Designing a nanobody against UPF0237 protein smi_1877

The target is the bacterial UPF0237 protein smi_1877: MSIFVRIMLYYLKRILFNVQVSYFKKNWSLLMKAIITVVGKDKSGIVAGVSGKIAELGLNIDDISQTVLDEYFTMMAVVSSDEKQDFTYLRNEFETFGQTLNVKINIQSAAIFEAMYNI

The starting nanobody, numbered sequentially along its chain: QVQLVESGGGVVQPGRSLRLSCAASGFTISSAYLGWYRQAPGKQRELVASINGRPGYPNYADSVKGRFTISRDNSKNTMYLQMNSLKPEDTAVYYCATKIARYYRSRKYWGQGTQVTVSS

Backbone model:
């Protein structure tokens, strides 16, 4: 099993739990929920950098988890917003920012995981 | 020390304009999330307008689109809300806000608020 599949399985359980908790909570002020994933070599300052970028873009950090698996630093953040968000804009912002930290950063709508799970 | 100070509120007649200012200290606004919120009596605080990222991604509540304009002046570290064609339903306390990362969390900071009253 590849290291990336193991990382995805580890975070999948946390994603499903957080989606269930958010669904139970009244969400009249939340317009979107998304998952940010970061993969790179073990490097200090990545969490602070990514957390800062999330705040600059006006997103809320609902949960954050990190681990070192083999030689890779991995991080997952559950983020939300009470504003409509353009995912093309967000994806480009995190891609550019990830390059400055020498890490791969992806952002995905939480709805994509719900669709994947139903299939 | 993160601080936000609103000014420019007042009492105006319907159809008139006001410009709110939000002076920021303790952080640089040029790439920060900045928002204007308002709260009318007995209602929940609601987003009016926001700018985020670099160069900024302005967002407006439907009720103010075309009438209100958010902007910032980086040289003065100040955000503005130009409010045109004011209506009685715009009456509220207006707050500016920002979000700052604190390691594993983001924290929202608020100003003290400035009253805007639109009445005949």
């Amino acid at each position: 099993m590849s290291i990336f599949v193991r990382i995805m399985l580890y975070y999948l359980k946390r994603i499903l739990f957080n989606v269930q908790v958010s669904y139970f909570k009244k969400n009249w002020s939340l317009l979107m929920k998304a998952i940010i994933t970061v993969v790179g070599k073990d490097k200090s300052g990545i969490v602070a950098g990514v957390s800062g970028k999330i705040a600059e873009l006006g997103l809320n950090i609902d949960d954050i988890s990190q681990t070192v698996l083999d030689e890779y630093f991995t991080m997952m953040a559950v983020v939300s917003s009470d504003e409509k968000q353009d995912f093309t804009y967000l994806r480009n912002e995190f891609e550019t920012f990830g390059q400055t930290l020498n890490v791969k950063i992806n952002i995905q709508s939480a709805a994509i995981f719900e669709a994947m799970y139903n299939i | 020390q993160v601080q936000l100070v609103e000014s420019g509120g007042g009492v105006v007649q319907p159809g008139r304009s006001l410009r709110l200012s939000c002076a920021a200290s303790g952080f640089t606004i040029s790439s920060a999330y900045l928002g204007w919120y308002r709260q009318a009596p007995g209602k929940q605080r609601e987003l009016v307008a926001s700018i985020n990222g670099r160069p900024g991604y302005p967002n407006y509540a439907d009720s103010v689109k075309g009438r209100f304009t958010i902007s910032r002046d980086n040289s003065k570290n100040t955000m503005y809300l130009q409010m045109n064609s004011l209506k009685p339903e715009d009456t509220a306390v207006y707050y500016c806000a920002t979000k700052i990362a604190r390691y594993y969390r983001s924290r929202k900071y608020w100003g003290q608020g400035t009253q805007v009253t639109v009445s005949s």

Every structure and every verdict on binding here comes from prediction, not measurement.

What does Asn52Trp/Gly53Tyr/Lys99Ala do to the starting binder, whose Asn52, Gly53 and Lys99 hydrogen-bond to the target backbone at Leu57, Glu56 and Gly58, respectively? The mutant is predicted to be strongly deleterious and is dropped. No reliable binding arrangement emerges. Two large rings may crowd the target backbone, and alanine cannot make the lysine's bonds, but the effects cannot be separated.

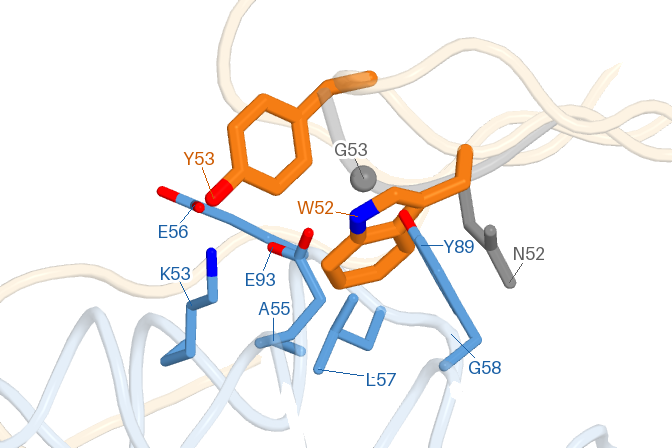
Asn52Trp/Gly53Tyr is laid onto the earlier pose near target Glu56 and Leu57, with old side chains gray, new ones orange and target residues blue. In every panel, a dashed line is a polar contact in that particular model; the text counts only contacts that most of the models share.

How does Arg54Glu/Ser106Asn fare, given that binder Arg54 grazes target Tyr89 and Glu93, and binder Ser106 hydrogen-bonds to the backbone of target Ile61? The modelled interface deteriorates sharply, so the starting design stays. The mutant cannot be placed reliably; repulsion from target Glu93 and a poor fit for asparagine are both possible.

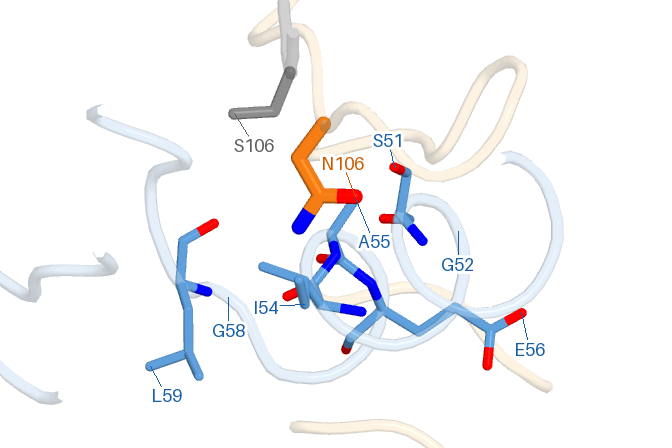
Ser106Asn is overlaid on the earlier pose beside target Ile54, Ala55 and Leu59.

Binder Tyr33 lies against target Gly58 and hydrogen-bonds to Glu56 and Glu83, while binder Asn52 bonds to target Leu57. What comes of Tyr33Trp/Asn52Ala? The pair is predicted to be very harmful and is discarded. Alanine gives up a polar group, which may matter, but there is no dependable model of the contacts.

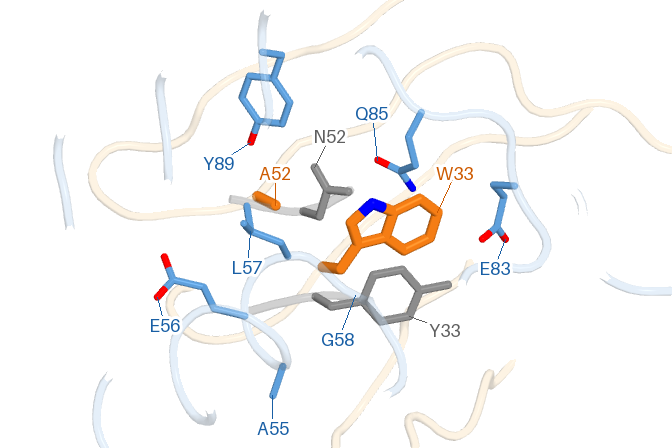
Tyr33Trp/Asn52Ala is shown with target Leu57, Gly58 and Glu83.

What about Ser31Arg, at a serine that only brushes target Glu56? It is predicted to be neutral and is not kept. The arginine forms a salt bridge with Glu56 but also approaches target Lys53, so attraction and repulsion may cancel.

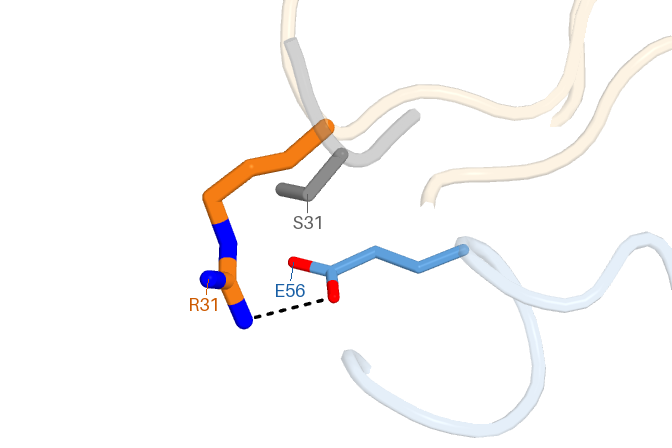
Ser31Arg appears beside target Glu56.

What happens with Ser106Thr, where the serine rests against target Ile61 and bonds to its backbone? The modelled interface improves, making this the best design so far. Threonine keeps the bond and adds contact with target Ala55 and Asn60. Its extra methyl group probably fills a little space while the hydroxyl goes on doing the same job.

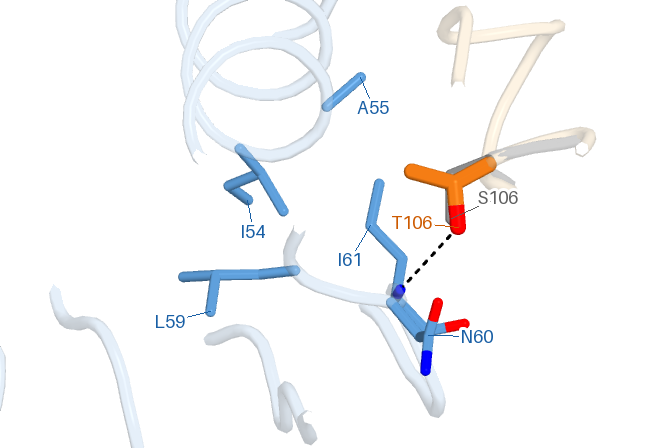
Ser106Thr is shown among target Ala55, Asn60 and Ile61.

Binder Asn59 hydrogen-bonds to target Glu83, and binder Tyr103 skims target Ser51. Does Asn59Met/Tyr103Phe make a difference? The modelled interface holds level, and neither change is adopted. Methionine loses the Glu83 bond, while the phenylalanine's backbone bonds to Ser51. That gain, with a new salt bridge from binder Arg54 to target Glu56, may offset the loss.

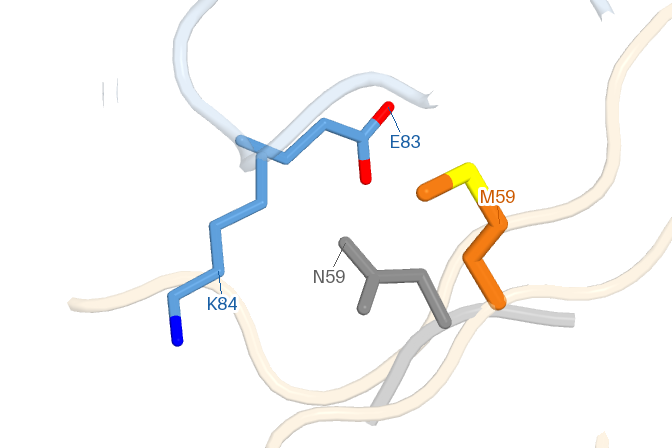
Asn59Met is drawn with target Glu83 and Lys84.

How does Tyr33Trp/Asn52Thr turn out, when the tyrosine contacts target Glu56, Gly58 and Glu83, and the asparagine meets target Leu57 and Tyr89? It is predicted to be beneficial, and both changes join Ser106Thr in the best design so far. Tryptophan covers target Glu56, Leu57 and Gly58 and still hydrogen-bonds to Glu83, while threonine sits against Leu57. Binder Lys99 also gains a salt bridge to target Asp82. Since tryptophan fared badly alongside Ala52, its value may depend on its neighbour, although that earlier mutant also lacked Thr106.

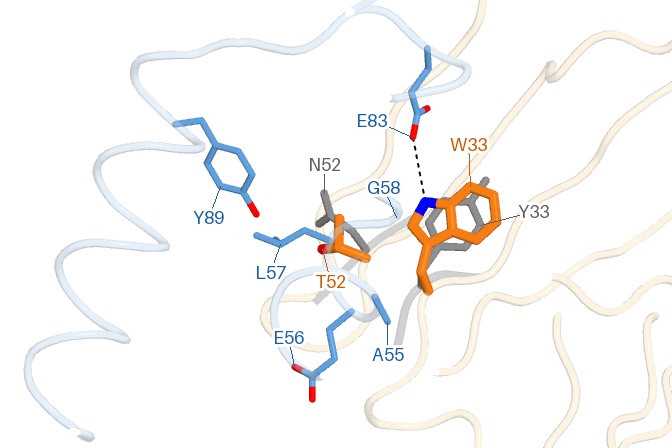
Tyr33Trp/Asn52Thr is shown with target Glu56, Leu57, Gly58 and Glu83.

What does Ser31Asn do at the serine on the fringe of target Glu56? The change is predicted to be harmless but brings no gain, so serine stays. Asparagine makes the same faint contact, probably too little to matter.

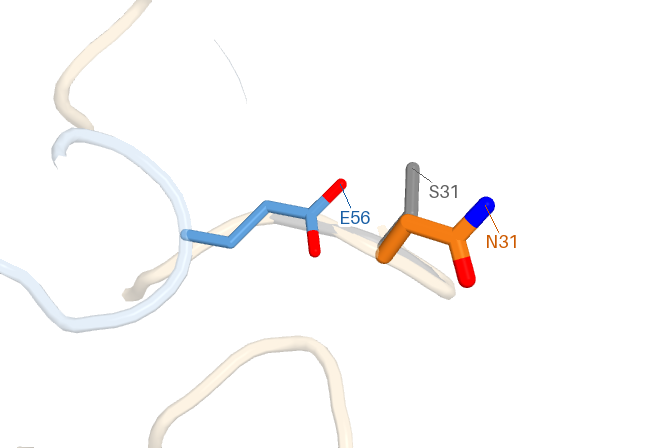
Ser31Asn appears near target Glu56.

Binder Arg54 has a backbone bond to target Lys53 and a salt bridge to Glu56, while binder Thr106 contacts target Ala55 and Ile61. What follows from Arg54Ser/Thr106Ser? The modelled interface deteriorates, and the mutant is set aside. Ser54 has no lasting contact with the target, and Ser106 loses the hydrogen bond to Ile61. Either loss could contribute, and the second agrees with the earlier preference for threonine.

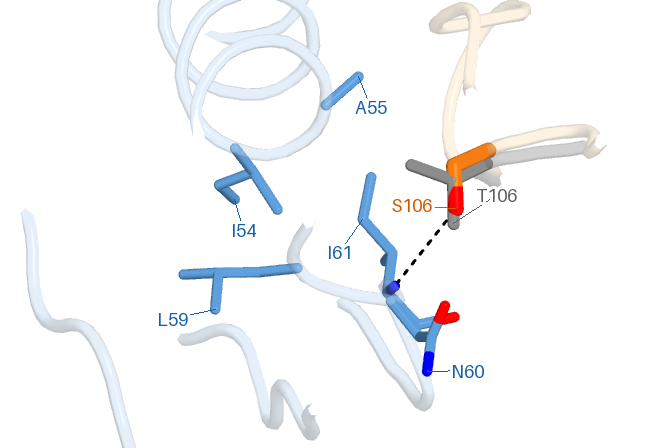
Thr106Ser is drawn beside target Ala55, Asn60 and Ile61.

What is the effect of Ser31His/Asn59Arg, at residues that here only graze target Glu56 and Glu83, respectively? The pair is predicted to be neutral and is not carried forward. Histidine stays peripheral, and arginine finds a hydrogen bond to target Gln85 that apparently adds little.

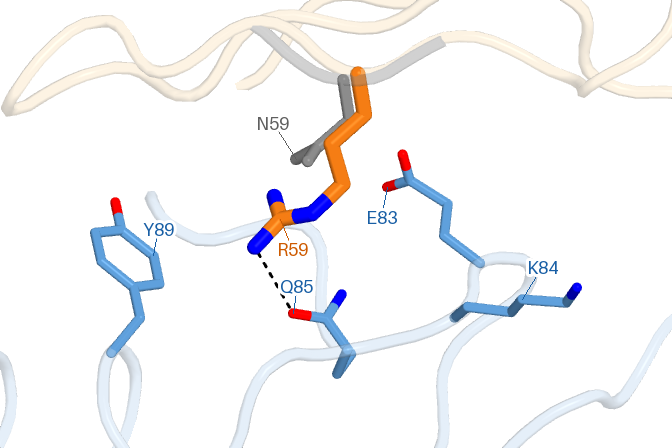
Asn59Arg is shown with target Glu83, Lys84 and Gln85.

Binder Ile29 has no consistent target contact, Pro55 leans on target Tyr89 and Glu93, and the backbone of binder Tyr103 bonds to target Ser51. Where does Ile29Val/Pro55Ser/Tyr103Gly lead? It is predicted to be helpful, and all three changes enter the best design so far. Ser55 hydrogen-bonds to target Tyr89, valine remains out of contact, and glycine just reaches Ser51. Binder Thr52 also settles against Tyr89. Replacing the rigid proline may let that loop fit more closely, though no single change can be credited.

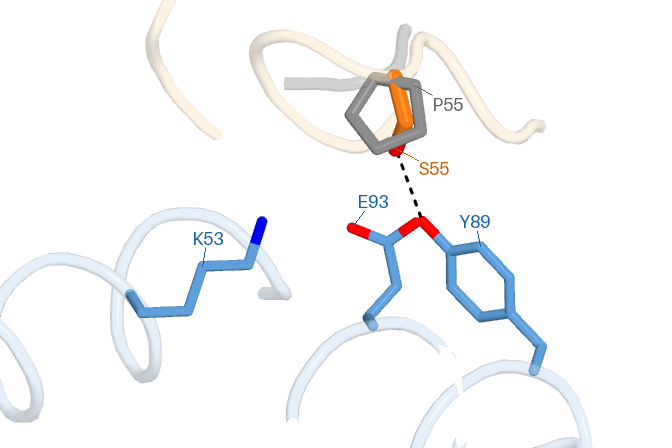
Pro55Ser appears with target Lys53, Tyr89 and Glu93.

What if Ser55Tyr replaces the serine that bonds to target Tyr89? The modelled interface deteriorates severely, so serine is retained. Tyrosine finds no stable contact and the binder shifts, breaking the bonds from its Trp33 and Ser50 to target Glu83. The ring is probably too large for a site that accommodates proline or serine.

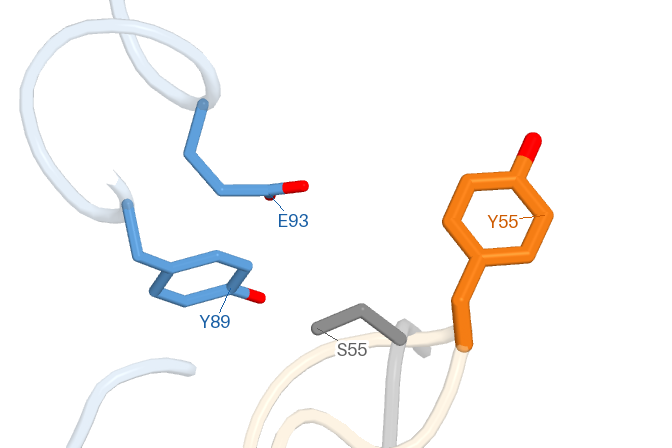
Ser55Tyr is drawn near target Tyr89 and Glu93.

How does Ser31Lys/Gly103Thr compare, with the serine at the edge of target Glu56 and the glycine at the edge of target Ser51? The modelled interface is essentially unchanged, and the pair is left out. Both new residues make equally slight contact, suggesting that these side chains contribute little.

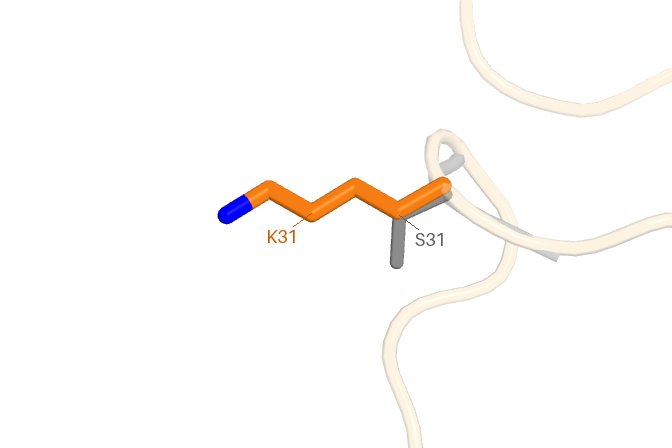
Ser31Lys is shown with no target residue close enough to draw.

Binder Tyr57 rests on target Tyr89 and hydrogen-bonds to target Asp86. What does Tyr57Phe do? It is predicted to be neutral, and tyrosine stays. Phenylalanine loses the bond but keeps the ring contact, so the hydroxyl appears dispensable.

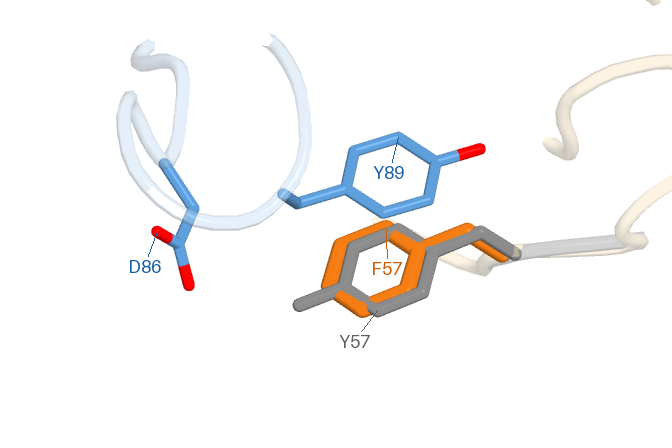
Tyr57Phe appears with target Asp86 and Tyr89.

What happens with Gly53Tyr alone, at a glycine bonded backbone to backbone with target Glu56? This change is predicted to be deleterious and is rejected. Tyrosine lies against Glu56, but the backbone bond goes and the binder moves, its Trp33 and Leu47 losing interactions with target Glu83. Glycine probably permits a close approach that a large side chain obstructs.

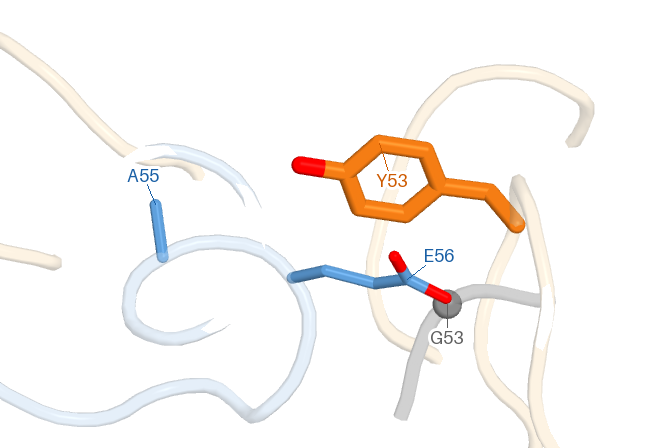
Gly53Tyr is shown beside target Ala55 and Glu56.

Binder Trp33 spans target Glu56 to Gly58 and bonds to Glu83, binder Thr52 contacts target Leu57 and Tyr89, and binder Lys108 pairs with target Asp82. How does Trp33Tyr/Thr52Asn/Lys108Arg fare? It is predicted to be highly harmful and is dropped. No trustworthy placement is available to explain why. Undoing the tryptophan and threonine pair plausibly contributes, but the arginine may too, despite keeping the charge.

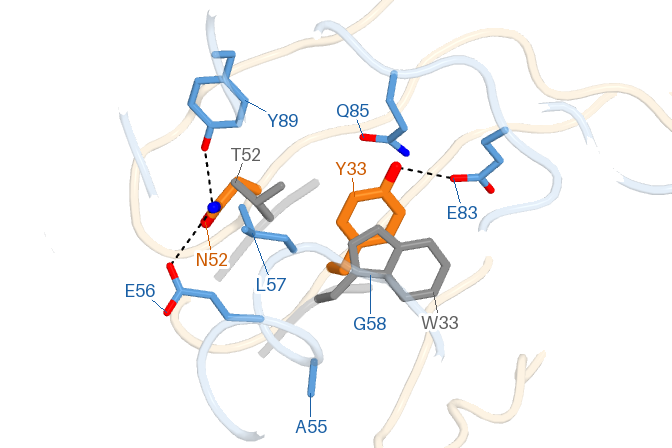
Trp33Tyr/Thr52Asn is drawn with target Leu57, Gly58, Glu83 and Tyr89.

What about Ser31Met/Trp33Tyr/Ala101Leu, which alters that same tryptophan, the serine near target Glu56 and an alanine against target Ser51? The modelled interface deteriorates, and none of the changes is kept. Methionine remains marginal and leucine still meets Ser51. Tyrosine keeps the bond to target Glu83 but no longer covers Glu56, so the smaller ring is a reasonable suspect, though it is not tested alone.

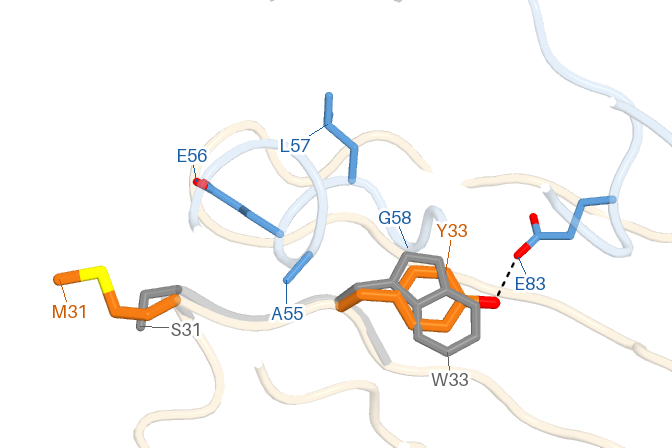
Ser31Met/Trp33Tyr appears with target Glu56, Leu57, Gly58 and Glu83.

What results from Gly53Asp/Thr106Ser, at residues that bond to the target backbone at Glu56 and Ile61, respectively? The mutant is predicted to be strongly deleterious and is discarded. Its position on the target is too uncertain to read contacts from. Aspartate may both crowd and repel Glu56, while serine lacks the methyl group favored earlier.

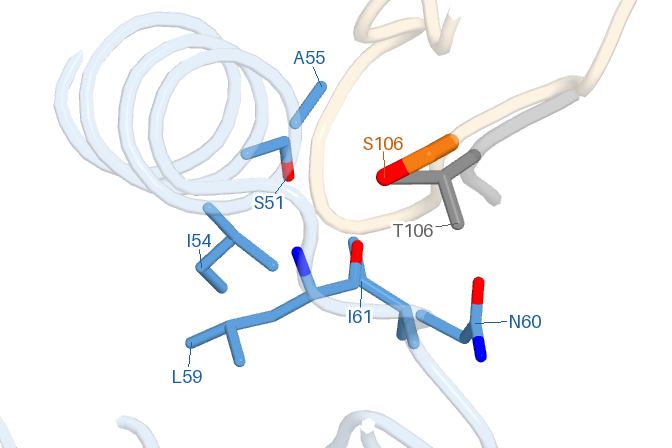
Thr106Ser is laid onto the earlier pose near target Ala55, Asn60 and Ile61.

The best design overall carries Ile29Val/Tyr33Trp/Asn52Thr/Pro55Ser/Tyr103Gly/Ser106Thr. Its modelled interface improves greatly on the start and is predicted with moderate confidence.

Its sequence is: QVQLVESGGGVVQPGRSLRLSCAASGFTVSSAWLGWYRQAPGKQRELVASITGRSGYPNYADSVKGRFTISRDNSKNTMYLQMNSLKPEDTAVYYCATKIARGYRTRKYWGQGTQVTVSS

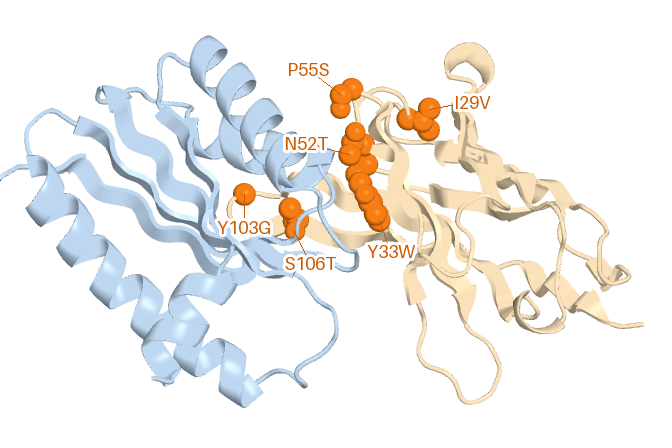
The whole final complex is shown with the target pale blue, the binder pale orange and the side chains that differ from the start as orange spheres.

What, then, does this target want from a binder? The predictions favor a close fit around target Glu56, Leu57 and Gly58. On the binder, that means a broad ring able to donate a hydrogen bond, Trp33, together with the compact Thr52, and glycine at 53 for backbone pairing. The clearest single gain is binder Thr106, which offers a hydroxyl to the backbone of target Ile61 and added bulk near Ala55. Beside target Tyr89, the favored design has a small residue at 55 and an aromatic ring, with or without a hydroxyl, at 57.

The models also match the target's acidic residues with positive or polar partners: binder Arg54 meets target Glu56, binder Lys99 and Lys108 meet target Asp82, and binder Trp33 and Ser50 bond to target Glu83. Binder Tyr104 covers the hydrophobic target residues Val47 and Ile64. None of these contacts is tested in isolation.

Binder positions 31, 59 and 103 appear to tolerate varied side chains. The predictions favor avoiding bulky rings at 53 and 55 and, less certainly because other changes accompany them, acidic residues at 53 and 54, alanine at 52 and a return to tyrosine at 33.